Engineer: This site on a DUF5018 domain-containing protein from Sphingobacteriaceae mixes greasy and charged side chains across strands and loops. How does a 72-residue minibinder cover the former without stranding the latter?

The target is MSSCLKKSLPEYPSFNENEISLVNAEYRFDGGQTMNGQPVVAYQKLNVTQTVDESNSTINIIISVPAANDQFTAEEKAKVVQTNLWFYMNISTAATIKPVTGTPALGDPTDATKPLKYEVTAANGNKRVWTINVTSFTNN

The starting binder is ERKIKPIGLKKNENGNYVVRIQLPEDDPERAEAIRAAAKEAGVSLEQIPQDRLEFVESSDLATIKAFLAAVQ

Structure prediction before any mutation:
């Protein structure tokens, strides 16, 4: 036995998952606030319902724009179109995600009338390309 | 060099200020520097497995303002 104890190993094992668990969509706009002399980006989360097709690495989503409120005014709601949305994803623990060429980066303005493709890399290095399709977009 | 924009300034249920920031894509050195600045400033960053979107939280708005200035 060595004269010193081994350093404790991490409690959690290396993760092998490369899933997108939740697709988040929002609309970003200038809400008029400033901080440190620069505009604060306002946002409104959109309603998303998703159906996952695991065998084809595809997530089909339905997006609807919620009712206006004091911050997300009727004027701003009227501007929300499927060609100008913002996305971010909840993914598997310790995984990473990047856009496939032709899909805008997460957090950049995105035309969601086209299939969106992201590569998710598990902590163990396994890669999976997910396709996100918006099958319905409504803004009543 | 891209500015780090505050996204949504809100008060949560606990009375803390929360702002979101988008960590830069393909600049892991800058992303790490931003995380280090958060630790030094004493703001909490949310470590949910979300790509490049971090939730910056503090009970003190001035602390968030100082952090945002430091990461530009």
């Amino acid at each position: 036995m060595s004269s010193c104890l081994k350093k404790s190993l991490p409690e959690y094992p290396s993760f092998n998952e490369n899933e997108i668990s939740l697709v988040n969509a929002e609309y970003r706009f200038d809400g008029g606030q400033t901080m440190n002399g620069q505009p604060v980006v306002a946002y409104q989360k959109l309603n998303v319902t998703q159906t996952v097709d695991e065998s084809n690495s595809t997530i089909n989503i339905i997006i609807s724009v919620p009712a206006a409120n004091d911050q997300f005014t009727a004027e701003e709601k009227a501007k929300v179109v499927q060609t100008n949305l913002w996305f971010y994803m909840n993914i598997s623990t310790a995984a990473t995600i990047k856009p496939v060429t032709g899909t805008p980066a997460l957090g950049d303005p995105t035309d969601a009338t086209k299939p969106l493709k992201y590569e998710v890399t598990a902590a163990n290095g396994n890669k999976r390309v997910w396709t996100i399709n918006v099958t319905s977009f409504t803004n009543n | 060099e891209r500015k780090i924009k505050p996204i949504g300034l809100k008060k949560n249920e606990n009375g803390n200020y929360v702002v979101r920031i988008q960590l830069p894509e393909d600049d892991p050195e800058r992303a790490e520097a931003i995380r280090a600045a958060a630790k030094e400033a004493g703001v909490s960053l949310e470590q949910i497995p979300q790509d490049r979107l971090e939730f910056v939280e503090s009970s003190d708005l001035a602390t968030i303002k100082a952090f945002l200035a430091a990461v530009q």

Analyst: We can compare each round of mutations with the parent sequence, the best so far. All structures and binding effects here are computed, not measured.

Engineer: What about I4Y in a loop and K65A in helix 2?

Analyst: The design ranks lower. Position 4 stays unengaged. Alanine keeps the backbone hydrogen bond to target N36 but loses lysine's packing against M35 and N36, a plausible cost.

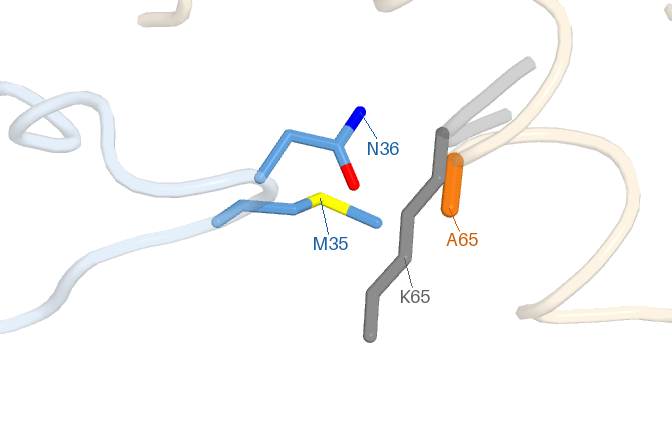
K65A near target M35 and N36, with the old side chain gray, the new orange and target residues blue. Each close-up shows one of several predicted models, with close polar atoms joined by dashes; only those that persist from model to model count as bonds in the text.

Engineer: G8Y and Q50E in loops, with Q22K in strand 3?

Analyst: That ranks far lower, with no reliable placement of the binder. The parent's G8 hydrogen-bonds backbone to backbone with target V41. Tyrosine might crowd that pairing, though either new charge could also contribute.

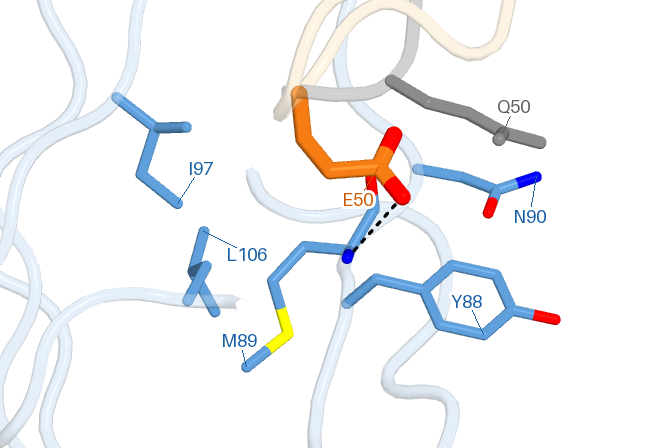
Q50E with target Y88, I97 and L106.

Engineer: R20H in strand 3 and R52M in strand 5?

Analyst: The modelled interaction gets much weaker. R20 forms a salt bridge with target E26 and lies against Y43; the shorter, mostly neutral histidine does neither. That seems the likelier cause, since position 52 has no lasting contact either way.

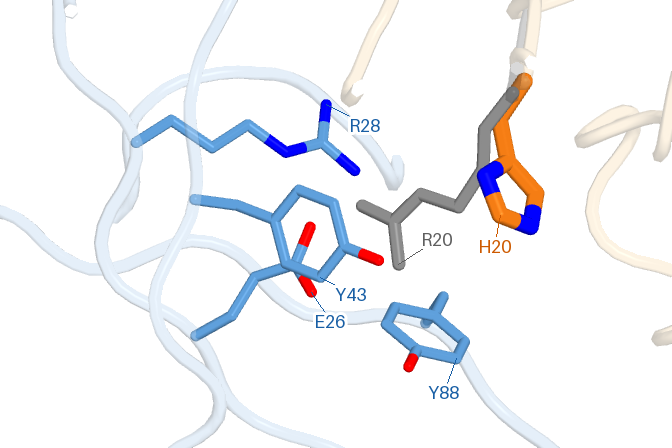
R20H with target E26, R28 and Y43.

Engineer: G8Q, with L53F in strand 5 and I64A in helix 2?

Analyst: It ranks far lower, and its position is uncertain. Both G8 replacements now accompany failure, suggesting little room there, but L53's contact with target Y88 is also at stake.

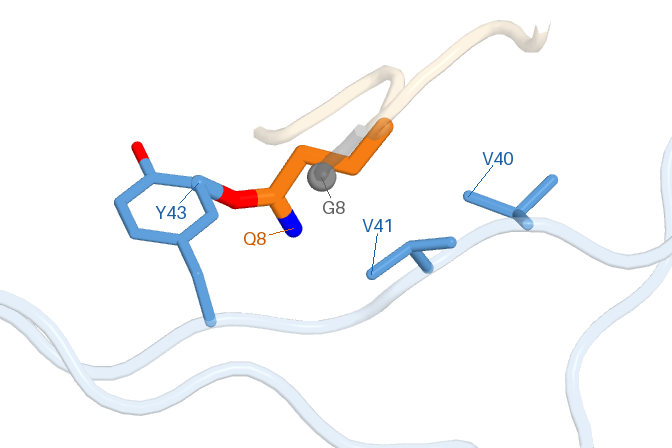
G8Q with target V40, V41 and Y43.

Engineer: L9F in a loop and E54F in strand 5?

Analyst: This is expected to be a stronger binder, and becomes the parent sequence. Leucine touches target M35, while the broader ring reaches Q33 too. F54 makes no lasting contact. Elsewhere, binder Q22 gains a hydrogen bond to target R28, and binder R52 a salt bridge to D108.

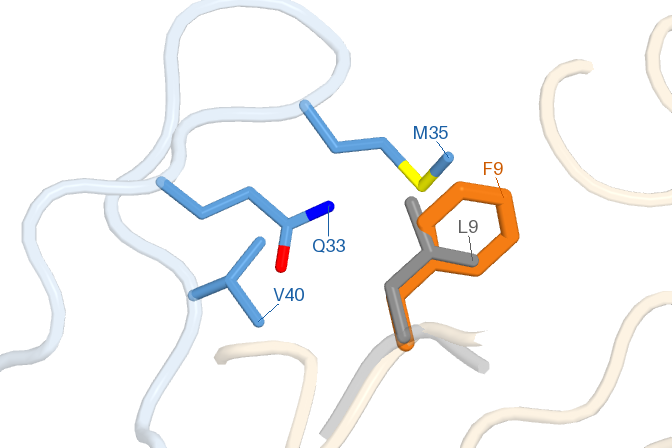
L9F with target Q33, M35 and V40.

Engineer: F9Y and Q50E?

Analyst: The pair ranks lower. Tyrosine keeps target M35 but loses Q33, and glutamate settles against target I97. Polar groups may fit poorly beside these greasy residues.

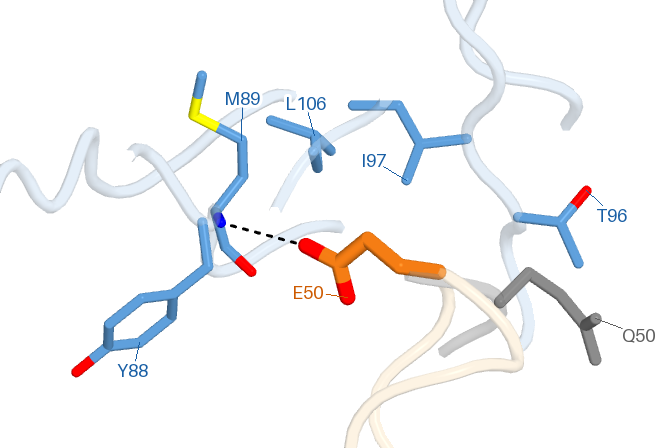
Q50E with target Y88, T96 and I97.

Engineer: F9I, R20V and L53V?

Analyst: A much weaker binder is expected, with no dependable arrangement to inspect. All three shrink contacting side chains, and valine cannot reproduce the salt bridge to target E26.

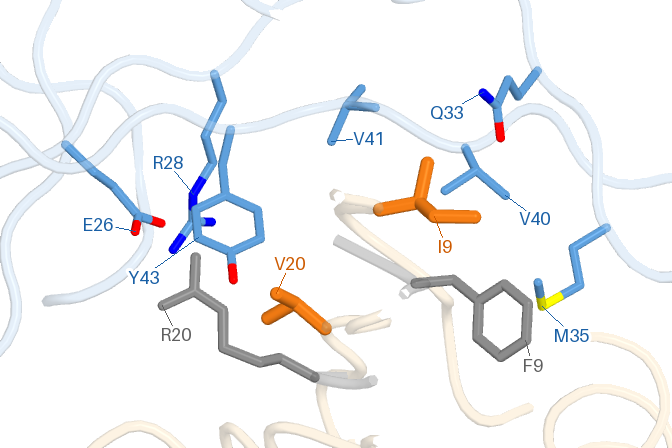
F9I and R20V with target E26, Q33, M35 and Y43.

Engineer: K65H and A69H, both in helix 2?

Analyst: The modelled interaction gets weaker. H65 touches target M35 but gives up the packing and backbone hydrogen bond with N36, while H69 finds no partner.

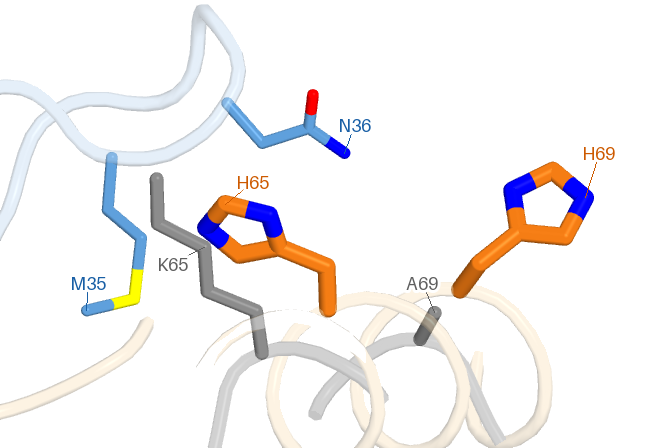
K65H and A69H with target M35 and N36.

Engineer: P49S in strand 4, with R52P and I64T?

Analyst: The ranking is essentially unchanged, so the parent stays. Position 49 trades target I91 for Y88. Proline loses R52's bonds to target D108 and the L106 backbone, suggesting those are dispensable or offset here.

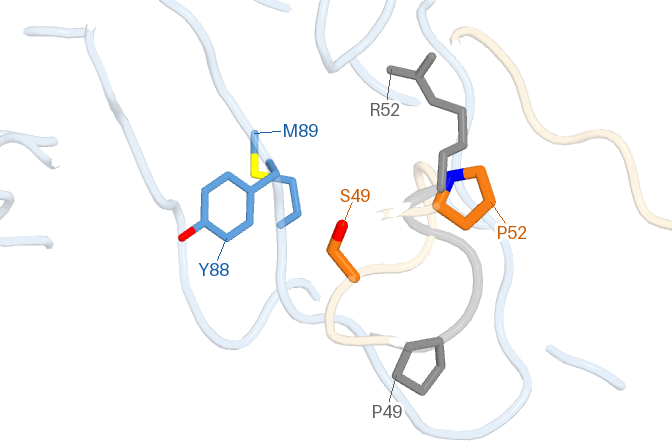
P49S and R52P near target Y88 and M89, with the old binder overlaid on the new pose.

Engineer: A36R in helix 1, I48L in strand 4, and I64L?

Analyst: These rank higher and carry forward. Isoleucine at 48 only grazes target Y88, whereas leucine, branching farther out, rests against the ring. That may explain the gain, since binder R36 has no lasting contact and L64 still just brushes target M35.

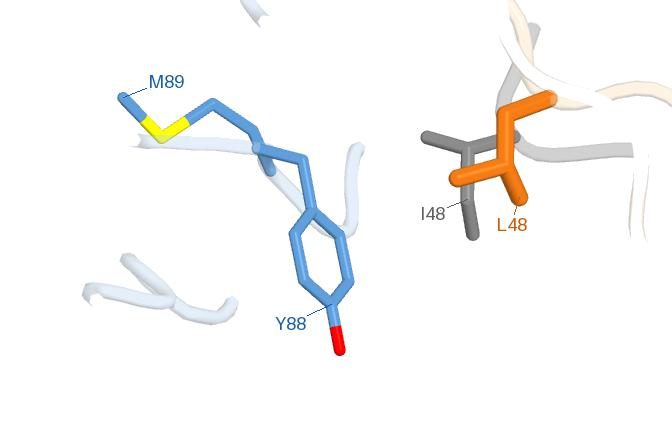
I48L with target Y88 and M89.

Engineer: The reversions F9L, L48I and F54E?

Analyst: Together they rank far lower. Position 48 loses target Y88, while position 9 keeps M35 and position 54 stays unengaged. The contacts point to L48, without isolating it.

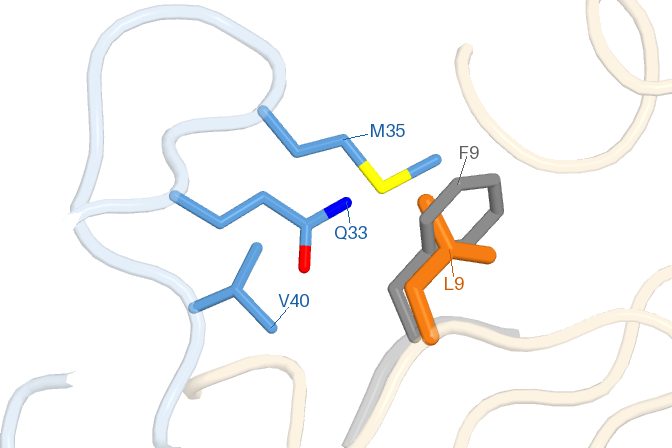
F9L with target Q33, M35 and V40.

Engineer: P6L in strand 1, I21V in strand 3, and P49I?

Analyst: The modelled interaction gets stronger, giving a new parent sequence. L6 keeps target V40 and the backbone bond to V41, and adds Q38. I49 exchanges target I91 for Y88 and L106, while V21 stays out of contact. Binder L53 leaves Y88, but R20 gains a hydrogen bond to target Y43. Better nonpolar coverage may be responsible.

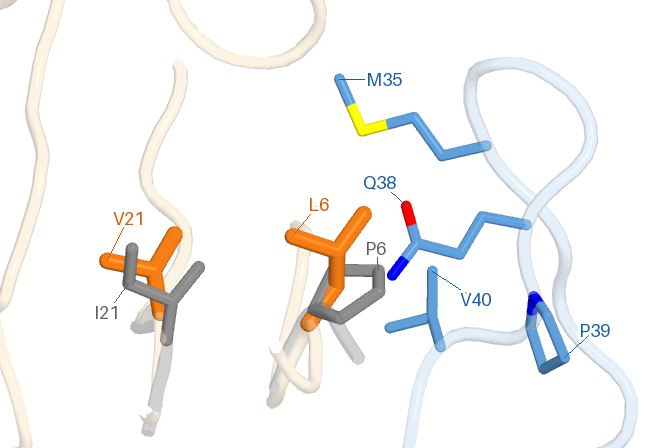
P6L and I21V with target Q38, P39 and V40.

Engineer: L6A and I7T in strand 1, with Q22K?

Analyst: The design ranks far lower and cannot be placed reliably. The smaller side chains offer less cover for target V40, V41 and Y43. Lysine also replaces a hydrogen-bond partner of target R28 with a potentially repelling charge.

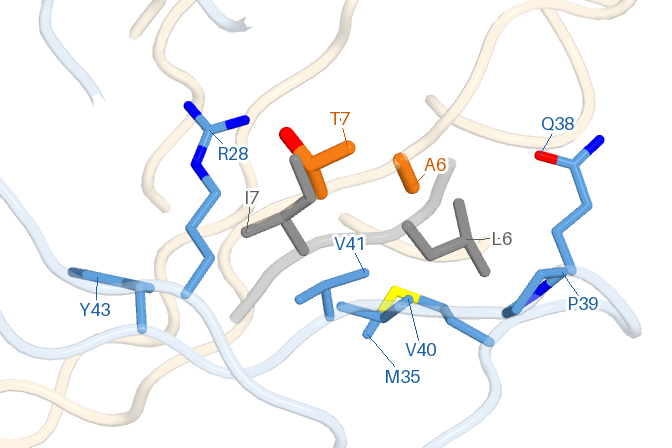
L6A and I7T with target Q38, V40, V41 and Y43.

Engineer: I7M, R20L and K65L?

Analyst: Expect a weaker binder. M7 keeps target V41 but swaps Y43 for R28. L20 still touches Y43 but forfeits the hydrogen bond and the E26 salt bridge, and L65 loses target N36. Greasy contact apparently cannot replace those polar bonds.

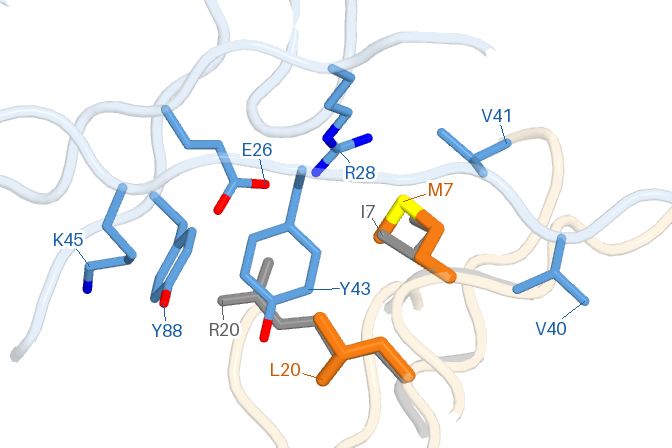
I7M and R20L with target E26, R28, V41 and Y43.

Engineer: F9L, D26P in a loop, and K65S?

Analyst: It ranks about level, and the parent stays. L9 loses target V40 but keeps Q33 and M35, adding a backbone hydrogen bond to Q33. S65 trades packing for another hydrogen bond to target N36, and P26 is unengaged. So F9L alone may not explain the earlier reversion's drop.

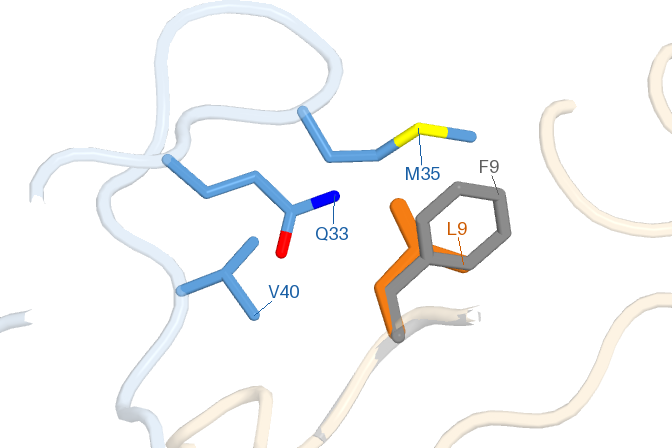
F9L with target Q33, M35 and V40.

Engineer: I7F, I49E and K65A?

Analyst: The modelled interaction gets far weaker. F7 shifts from target Y43 to R28, and A65 scarcely reaches N36. E49 abandons target Y88 and L106, plausibly because a carboxylate is costly to bury there.

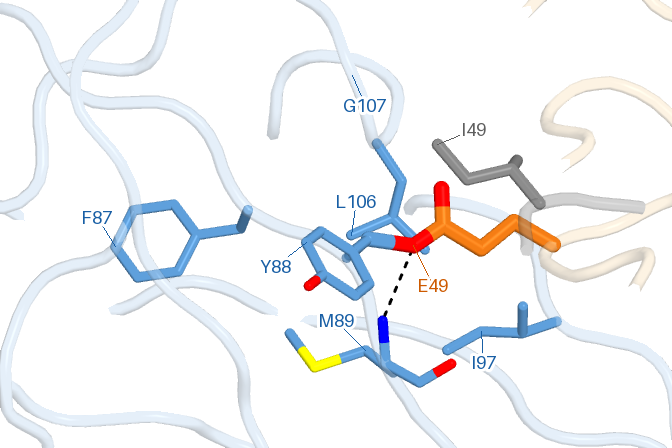
I49E with target Y88, I97 and L106.

Engineer: L6A, L48F and R52N?

Analyst: That ranks lower. A6 keeps its backbone bond but loses packing against target Q38 and V40. F48 fails to engage Y88, and N52 loses the D108 salt bridge. Any of these losses could contribute.

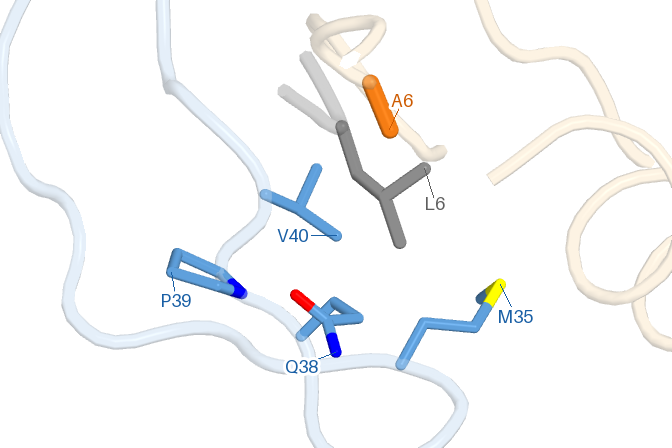
L6A with target Q38, P39 and V40.

Engineer: Which design is best overall?

Analyst: The parent carrying P6L, L9F, I21V, A36R, I48L, P49I, E54F and I64L. It ranks far higher than the start, with a confidently predicted interface.

Its sequence is ERKIKLIGFKKNENGNYVVRVQLPEDDPERAEAIRRAAKEAGVSLEQLIQDRLFFVESSDLATLKAFLAAVQ

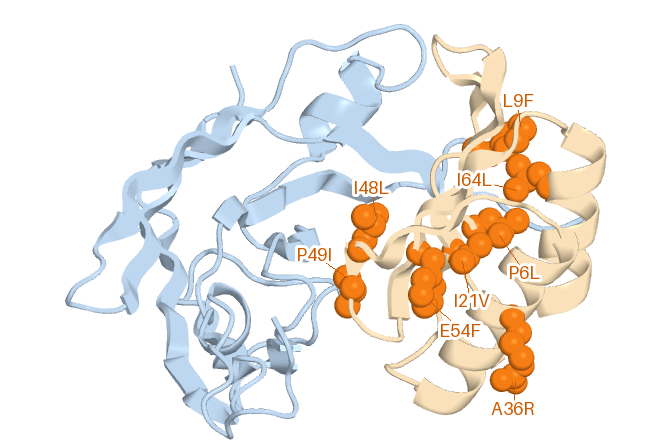
The final complex, target pale blue and binder pale orange, with side chains that differ from the start as orange spheres.

Engineer: What does this target want from a binder?

Analyst: The predictions favor backbone pairing with target V41 through binder positions 6 and 8, with leucine at 6, isoleucine at 7 and glycine at 8. Phenylalanine at 9, or possibly leucine, covers target Q33 and M35, with L64 and L68 also against M35. Binder L48 and I49 supply aliphatic cover for target Y88.

Among polar contacts, they favor binder R20 for target E26 and Y43, Q22 for R28, and lysine or serine at 65 for N36. Binder R52's salt bridge looks more negotiable.

Avoid bulk at 8, small side chains at 6, positive charge at 22, acids at 49 or 50, and losing R20. Since mutations always come in groups, each preference remains an inference.